# An antibody Fv against Cervidpoxvirus IL-18 binding protein

Target, Cervidpoxvirus IL-18 binding protein: MIKGILIFSIIYFTAVYGKNDCVKKRDLVIHVPTKQTEETILECRGTTYFKQYGYVYWIIGDNMLVNQADKNHYSENLQIPTKKTDCYNLPEAYLTLKNITEEMKHTKISCVLVDLKTPLKETIILQNIWDCFNTSSYSLP

Starting Fv: VH: QVQLQESGPGLVKPSQTLSLTCSFSGFSKNTLSVEDGWIRQPSGKGLEWLAHILPPGIAFYNPSLKSRLTISKDTSKNQVSLKITSVTAADTAVYFCARFVPGDNFSSDWGQGTLVTVSS VL: DIQMTQSTSSLSASVGDRVTITCRASQDIDDELSWYQQKPGKAVKLLIYYADNLQSGVPSRFSGSGSGTDYTLTISSLQQEDFATYFCLQLDGHQYTFGQGTKLEIK

Predicted complex (target, then binder):
Amino acid sequence: MIKGILIFSIIYFTAVYGKNDCVKKRDLVIHVPTKQTEETILECRGTTYFKQYGYVYWIIGDNMLVNQADKNHYSENLQIPTKKTDCYNLPEAYLTLKNITEEMKHTKISCVLVDLKTPLKETIILQNIWDCFNTSSYSLP
Amino acid sequence: QVQLQESGPGLVKPSQTLSLTCSFSGFSKNTLSVEDGWIRQPSGKGLEWLAHILPPGIAFYNPSLKSRLTISKDTSKNQVSLKITSVTAADTAVYFCARFVPGDNFSSDWGQGTLVTVSS
Amino acid sequence: DIQMTQSTSSLSASVGDRVTITCRASQDIDDELSWYQQKPGKAVKLLIYYADNLQSGVPSRFSGSGSGTDYTLTISSLQQEDFATYFCLQLDGHQYTFGQGTKLEIK
Repeated sequence: MIKGILIFSIIYFTAVYGKNDCVKKRDLVIHVPTKQTEETILECRGTTYFKQYGYVYWIIGDNMLVNQADKNHYSENLQIPTKKTDCYNLPEAYLTLKNITEEMKHTKISCVLVDLKTPLKETIILQNIWDCFNTSSYSLP
Repeated sequence: QVQLQESGPGLVKPSQTLSLTCSFSGFSKNTLSVEDGWIRQPSGKGLEWLAHILPPGIAFYNPSLKSRLTISKDTSKNQVSLKITSVTAADTAVYFCARFVPGDNFSSDWGQGTLVTVSS
Repeated sequence: DIQMTQSTSSLSASVGDRVTITCRASQDIDDELSWYQQKPGKAVKLLIYYADNLQSGVPSRFSGSGSGTDYTLTISSLQQEDFATYFCLQLDGHQYTFGQGTKLEIK
């Protein structure tokens, strides 16, 4: 097969059929602000190749849903409908933390991606994240 | 293996509120992606989805019925409930509860259904 | 919103027949479809999930196939206990969409 003909055929088939070039990617990322504020908002961003089904949500501690948690401290907002690209469904969820206590800083906070595979789960502890930001590379006498 | 049982009034008068409860027993394979919902079937007709509830507690409702429906979940009692306000004869149906668990292995478990008749 | 269509409302067949039941989606659903069996007075039973995966405990005479918008449930050799109504279901995370159902009757 001539090299030029093969390249043309691949390009044409991709353009004609339109949808089979997507990598089957699943990902879950938590974004934590570098500093604690009066109203601290955590972002959970998922990526799934299942275009029709997927969402993310937050868990406090081992298994407590945000709607079961103290509303003076925790609230959740899910982006519905989810954003979609040609290849992916990109669900997002936001966790708002108010009046953050020392107990809250040491409590596990997890985000879960649900799609049509085994769910993904990412877990953080705020104190560990904020200690990393606060331990910048200078020494004290 | 999870087992589901619907509980309902059997007979309801027009304009009243229909209340249904689904009780779960046994174990689900995966608790992170459990979706619980209600489906009904009028005699001789197809299945009609009414509502379901996701793990974060967010409920979705059939748009044609949304103003009349409320789904709730009590995890301490292992129960999911549905209320339908202002019922008419058109609400006469068999009502099913169901659990759906997406994942590598999809699972779906249904109750046997409970007949609710709306009649004066 | 996605529409699911089972254009055949009833089928007549005999024990031993090969039966096919079809379901069409209004758009590509990427195999996100399941098949169910319904008998009066009994809990609805999952047969096939994600288009072609046989549920544990379901007889191997049941199979699923298809892709994109067109999906098929096949019973390779019909048994007396297979006379029932069959539904497809699509989940999209916001709503559940059922096909209208196909009743399989004794010829």

Every structure and binding effect described here is predicted by computation, not measured.

## The rim around target L116

The first candidate substitutes G to R at position H:103, in CDR-H3. (H: and L: mark the heavy and light chains, each numbered sequentially; unprefixed residues are the target's.) The glycine only grazes D115, L116, K117 and T118. Computed binding goes down, so the starting design remains the baseline, the best design so far. The arginine rests on L116 and H:D104 gains a backbone hydrogen bond there, but H:L32 loses P119. A long, charged side chain may be hard to accommodate without shifting its neighbors.

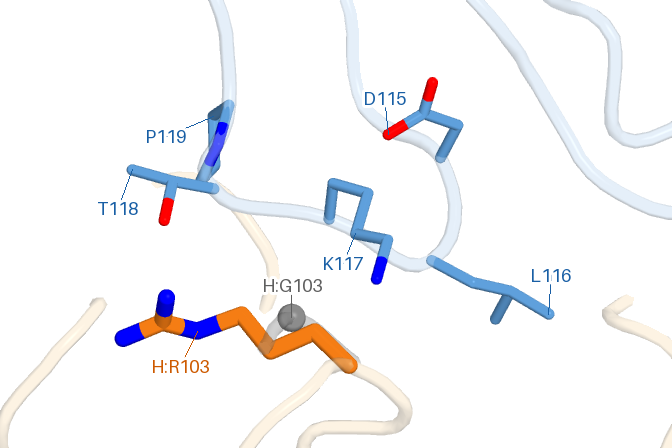
G to R at position H:103 beside target D115 through P119, with the old side chain gray, the new one orange and target residues blue. In every panel, a dashed line is a polar contact in that particular model; the text counts only contacts that most of the models share.

Next comes E to I at position L:32, in CDR-L1, where the glutamate lies against Q52 and L116. This candidate scores above the baseline and replaces it. The isoleucine keeps the L116 contact, while L:G93 gains a backbone hydrogen bond with Q52 and L:H94 reaches Y53 and Y55. A hydrocarbon side chain is probably a better neighbor for leucine than a carboxylate, which is costly to remove from water, though the new CDR-L3 contacts may also contribute.

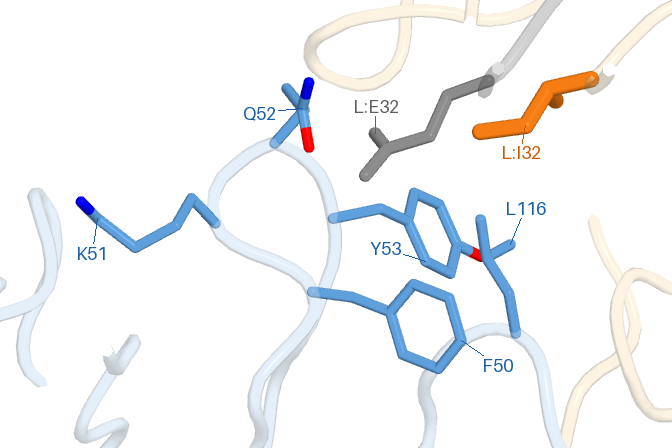
E to I at position L:32, with target F50, K51, Q52, Y53 and L116.

## CDR-L3 and target Y53 and Y55

The substitution L to I at position L:91 reshapes a side chain that sits against Y53. It is predicted to be neutral and is not kept. Isoleucine meets the same ring, suggesting that the branch point matters little here.

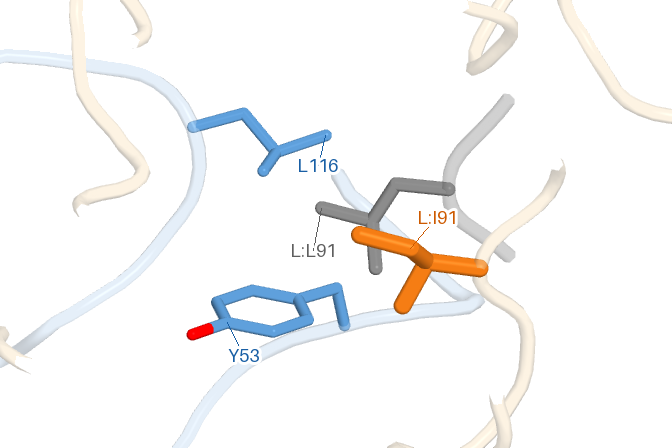
L to I at position L:91, with target Y53 and L116.

H to V at position L:94 replaces a histidine that touches both Y53 and Y55. Computed binding holds about level, and the histidine stays. Valine finds no lasting contact with the target, and the bond from L:G93 to Q52 disappears. These interactions seem to contribute little on balance.

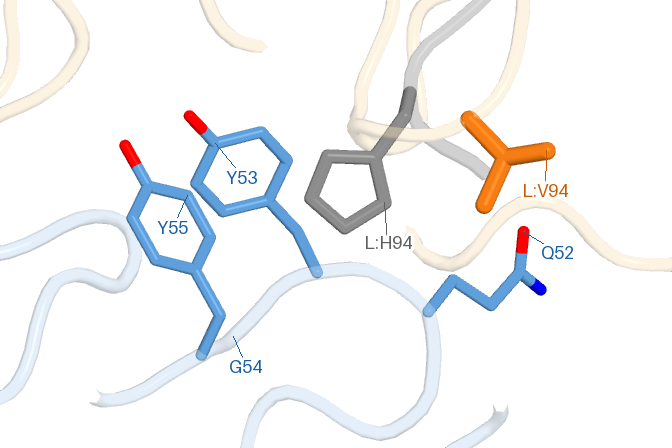
H to V at position L:94, with target Q52, Y53, G54 and Y55.

The following candidate makes G to Y at position L:93, where glycine forms that backbone hydrogen bond with Q52. The calculation has no real preference, so the baseline stands. Tyrosine gives up the bond and takes over Y53 and Y55 from L:H94, while H:N30 reaches P119. The gains and losses may simply cancel.

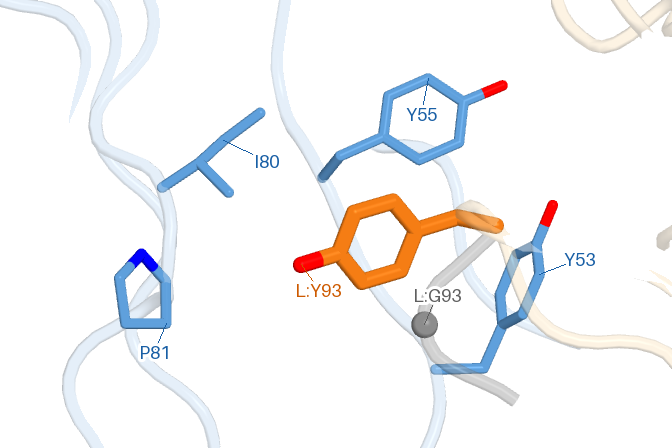
G to Y at position L:93, with target Y53, Y55, I80 and P81 and the old binder overlaid on the new pose.

G to L at position L:93 starts from the same glycine, bonded to Q52. The calculation favors this candidate, which becomes the baseline. Leucine also displaces L:H94 from Y53 and Y55. Its smaller side chain might fit more comfortably than tyrosine, but the two touch the same residues, so contacts alone do not explain the difference.

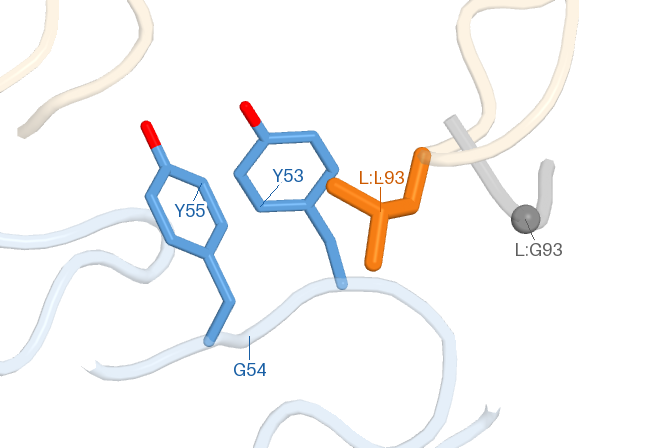
G to L at position L:93, with target Y53, G54 and Y55 and the old binder overlaid on the new pose.

## Polar contacts around the edges

D to E at position H:104 lengthens an acid that leans on K117, forms a salt bridge with it and hydrogen-bonds to T118. The candidate scores level with the baseline and is set aside. Glutamate retains both interactions with K117 and trades the T118 bond for a backbone bond with L116. The flexible lysine can probably meet an acid of either length.

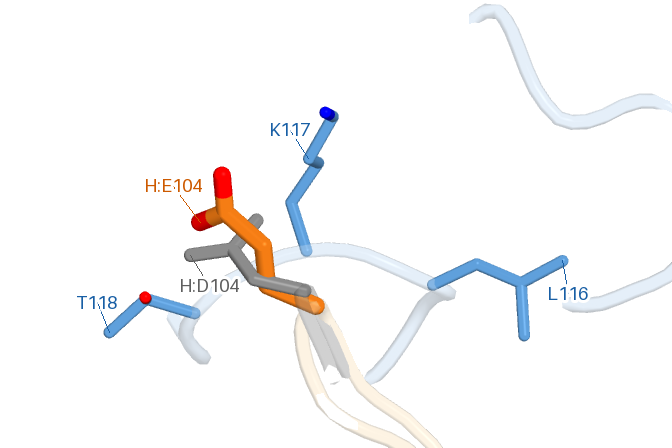
D to E at position H:104, with target L116, K117 and T118.

In CDR-H1, L to E at position H:32 replaces a leucine that covers V112 and P119 and hydrogen-bonds to Y57 through its backbone. The predicted effect is neutral, and leucine is retained. Glutamate preserves the backbone bond but contacts I59 and forms a salt bridge with K121. The charge pair plausibly compensates for the lost nonpolar contacts.

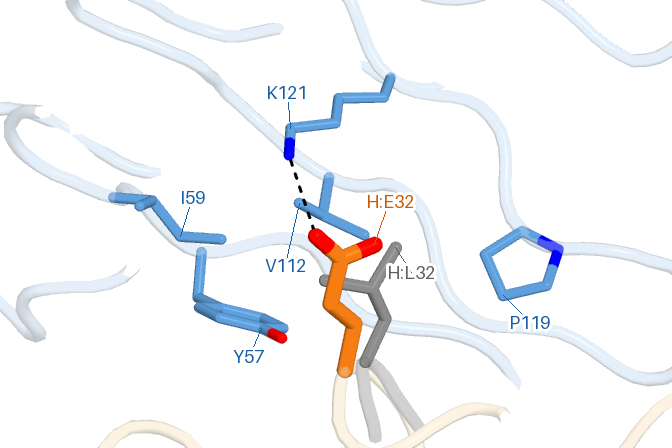
L to E at position H:32, with target Y57, I59, V112, P119 and K121.

L to N at position L:93 puts a polar side chain where leucine meets Y53 and Y55. Computed binding hardly moves, so leucine stays. Asparagine makes a backbone bond with Q52, L:H94 returns to Y53 and bonds to the G54 backbone, and H:P56 reaches Y55. Meanwhile H:L32 loses P119 and L:D28 loses a backbone bond to Q52. The loop appears to have comparable alternative arrangements, so hydrophobicity is not essential at L:93.

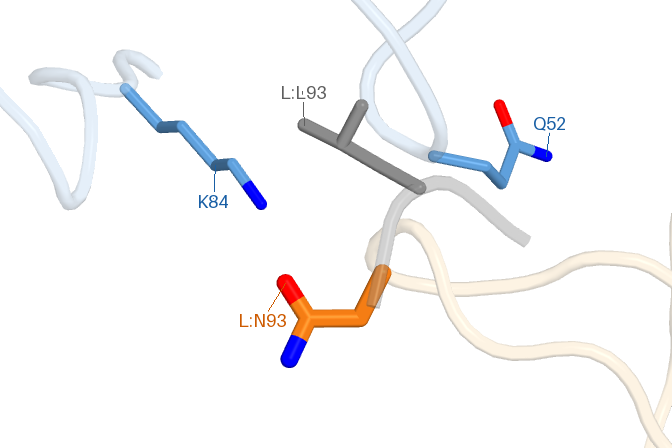
L to N at position L:93, with target Q52 and K84 and the old binder overlaid on the new pose.

## The nonpolar surface under CDR-H2 and CDR-H1

P to V at position H:55 changes a proline lying against Y55 and Y57. The substitution is predicted to be beneficial and enters the baseline. Valine keeps Y57 and reaches L65, while neighboring H:P56 picks up Y55. Elsewhere, L:Q90 gains a hydrogen bond to Q52 and H:I58 loses L78. Removing the proline ring may let the loop settle and a branched side chain cover more of this nonpolar patch.

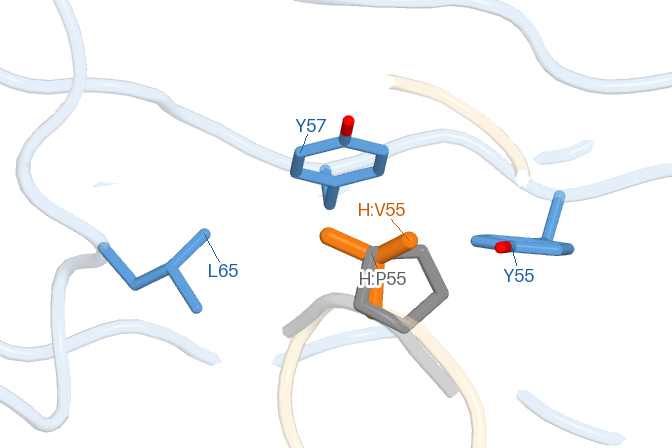
P to V at position H:55, with target Y55, Y57 and L65.

S to T at position H:33 adds a methyl group to a serine that touches V114. The calculation rates the two about equally, and serine remains. Threonine contacts both V114 and P119, but H:L32 loses V112 and P119. One residue seems to gain at its neighbor's expense.

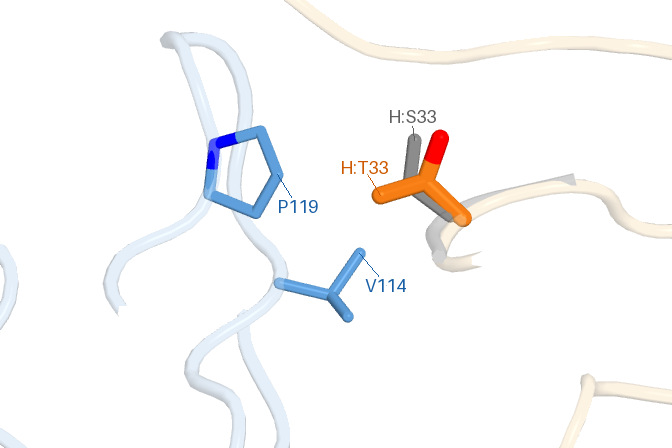
S to T at position H:33, with target V114 and P119.

## Around target Q52 and Y53

I to M at position L:29 alters a residue that only brushes Q52. Computed binding is essentially unchanged, and the substitution is dropped. Methionine is just as marginal, which probably explains the indifference. Elsewhere, L:D30 bonds to the K51 backbone, and H:D104 exchanges its K117 salt bridge for packing against T118 and a bond to its backbone.

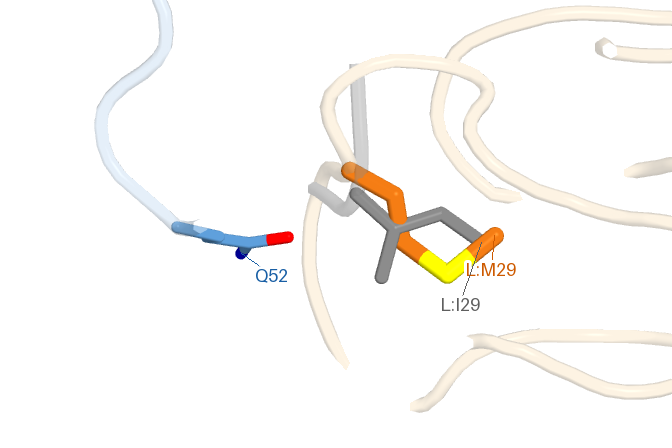
I to M at position L:29, with target Q52.

P to R at position H:102 replaces a proline nestled against Y53 and L116. This candidate scores alongside the baseline and is not adopted. Arginine lies on Y53 and hydrogen-bonds to it, and H:T75 packs against Q68, but the L116 contact goes, as does that between L:L91 and Y53. The added bond may only repay the lost packing.

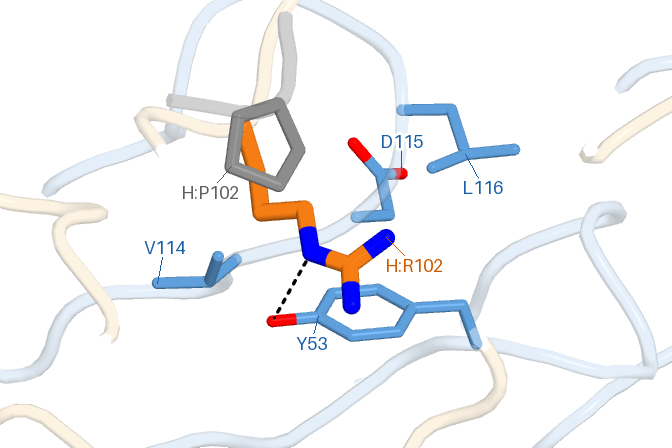
P to R at position H:102, with target Y53, V114, D115 and L116.

L to Y at position L:91 introduces a ring where leucine touches Y53. The calculation neither favors nor disfavors it, leaving the baseline in place. Tyrosine contacts Y53 just as leucine and isoleucine do, so aromaticity appears to offer nothing extra.

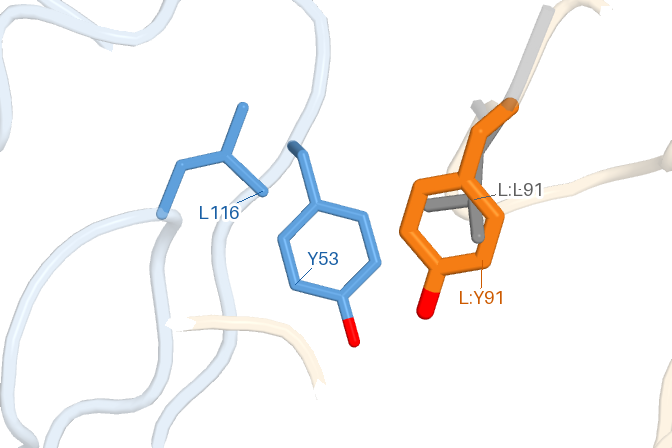
L to Y at position L:91, with target Y53 and L116.

## The whole interface

The best design carries E to I at position L:32, G to L at position L:93 and P to V at position H:55. It scores far above the starting design, and its interface is predicted with confidence.

Final Fv: VH: QVQLQESGPGLVKPSQTLSLTCSFSGFSKNTLSVEDGWIRQPSGKGLEWLAHILVPGIAFYNPSLKSRLTISKDTSKNQVSLKITSVTAADTAVYFCARFVPGDNFSSDWGQGTLVTVSS VL: DIQMTQSTSSLSASVGDRVTITCRASQDIDDILSWYQQKPGKAVKLLIYYADNLQSGVPSRFSGSGSGTDYTLTISSLQQEDFATYFCLQLDLHQYTFGQGTKLEIK

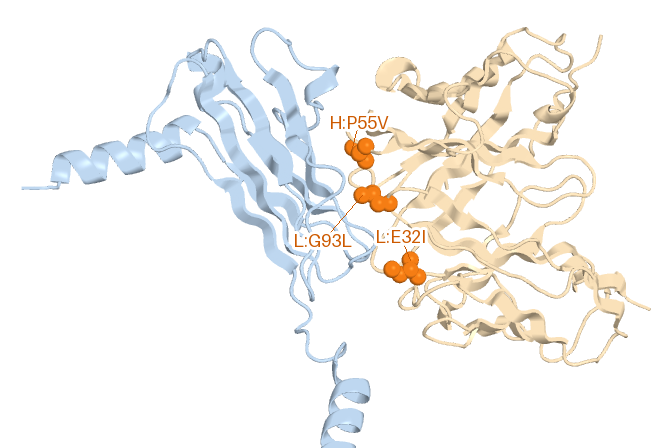
The final complex, with the target pale blue, the binder pale orange and side chains that differ from the start as orange spheres.

The predictions favor medium-sized aliphatic side chains against this target's tyrosines and leucines: isoleucine at L:32 beside L116, valine at H:55 on Y57 and L65, and leucine at L:93 on Y53 and Y55, although asparagine does about as well there. At L:91, leucine, isoleucine and tyrosine all serve against Y53.

Other modelled contacts carry the rest. H:L32 and H:S33 cover V112, V114 and P119, H:P102 meets Y53 and L116, and an acid of either length at H:104 pairs with K117. Several positions were never varied, so their needs are untested: H:E35 bonds to Y53, H:T75 bonds to Q68, L:Y50 meets L116, and H:L54, H:P56, H:I58 and H:F60 span Y55, Y57, L78 and I80.

The calculation argues against glutamate at L:32 and against replacing glycine with arginine at H:103. It also gives little reason to pursue a new salt bridge, hydrogen bond or larger side chain when the price is an existing contact.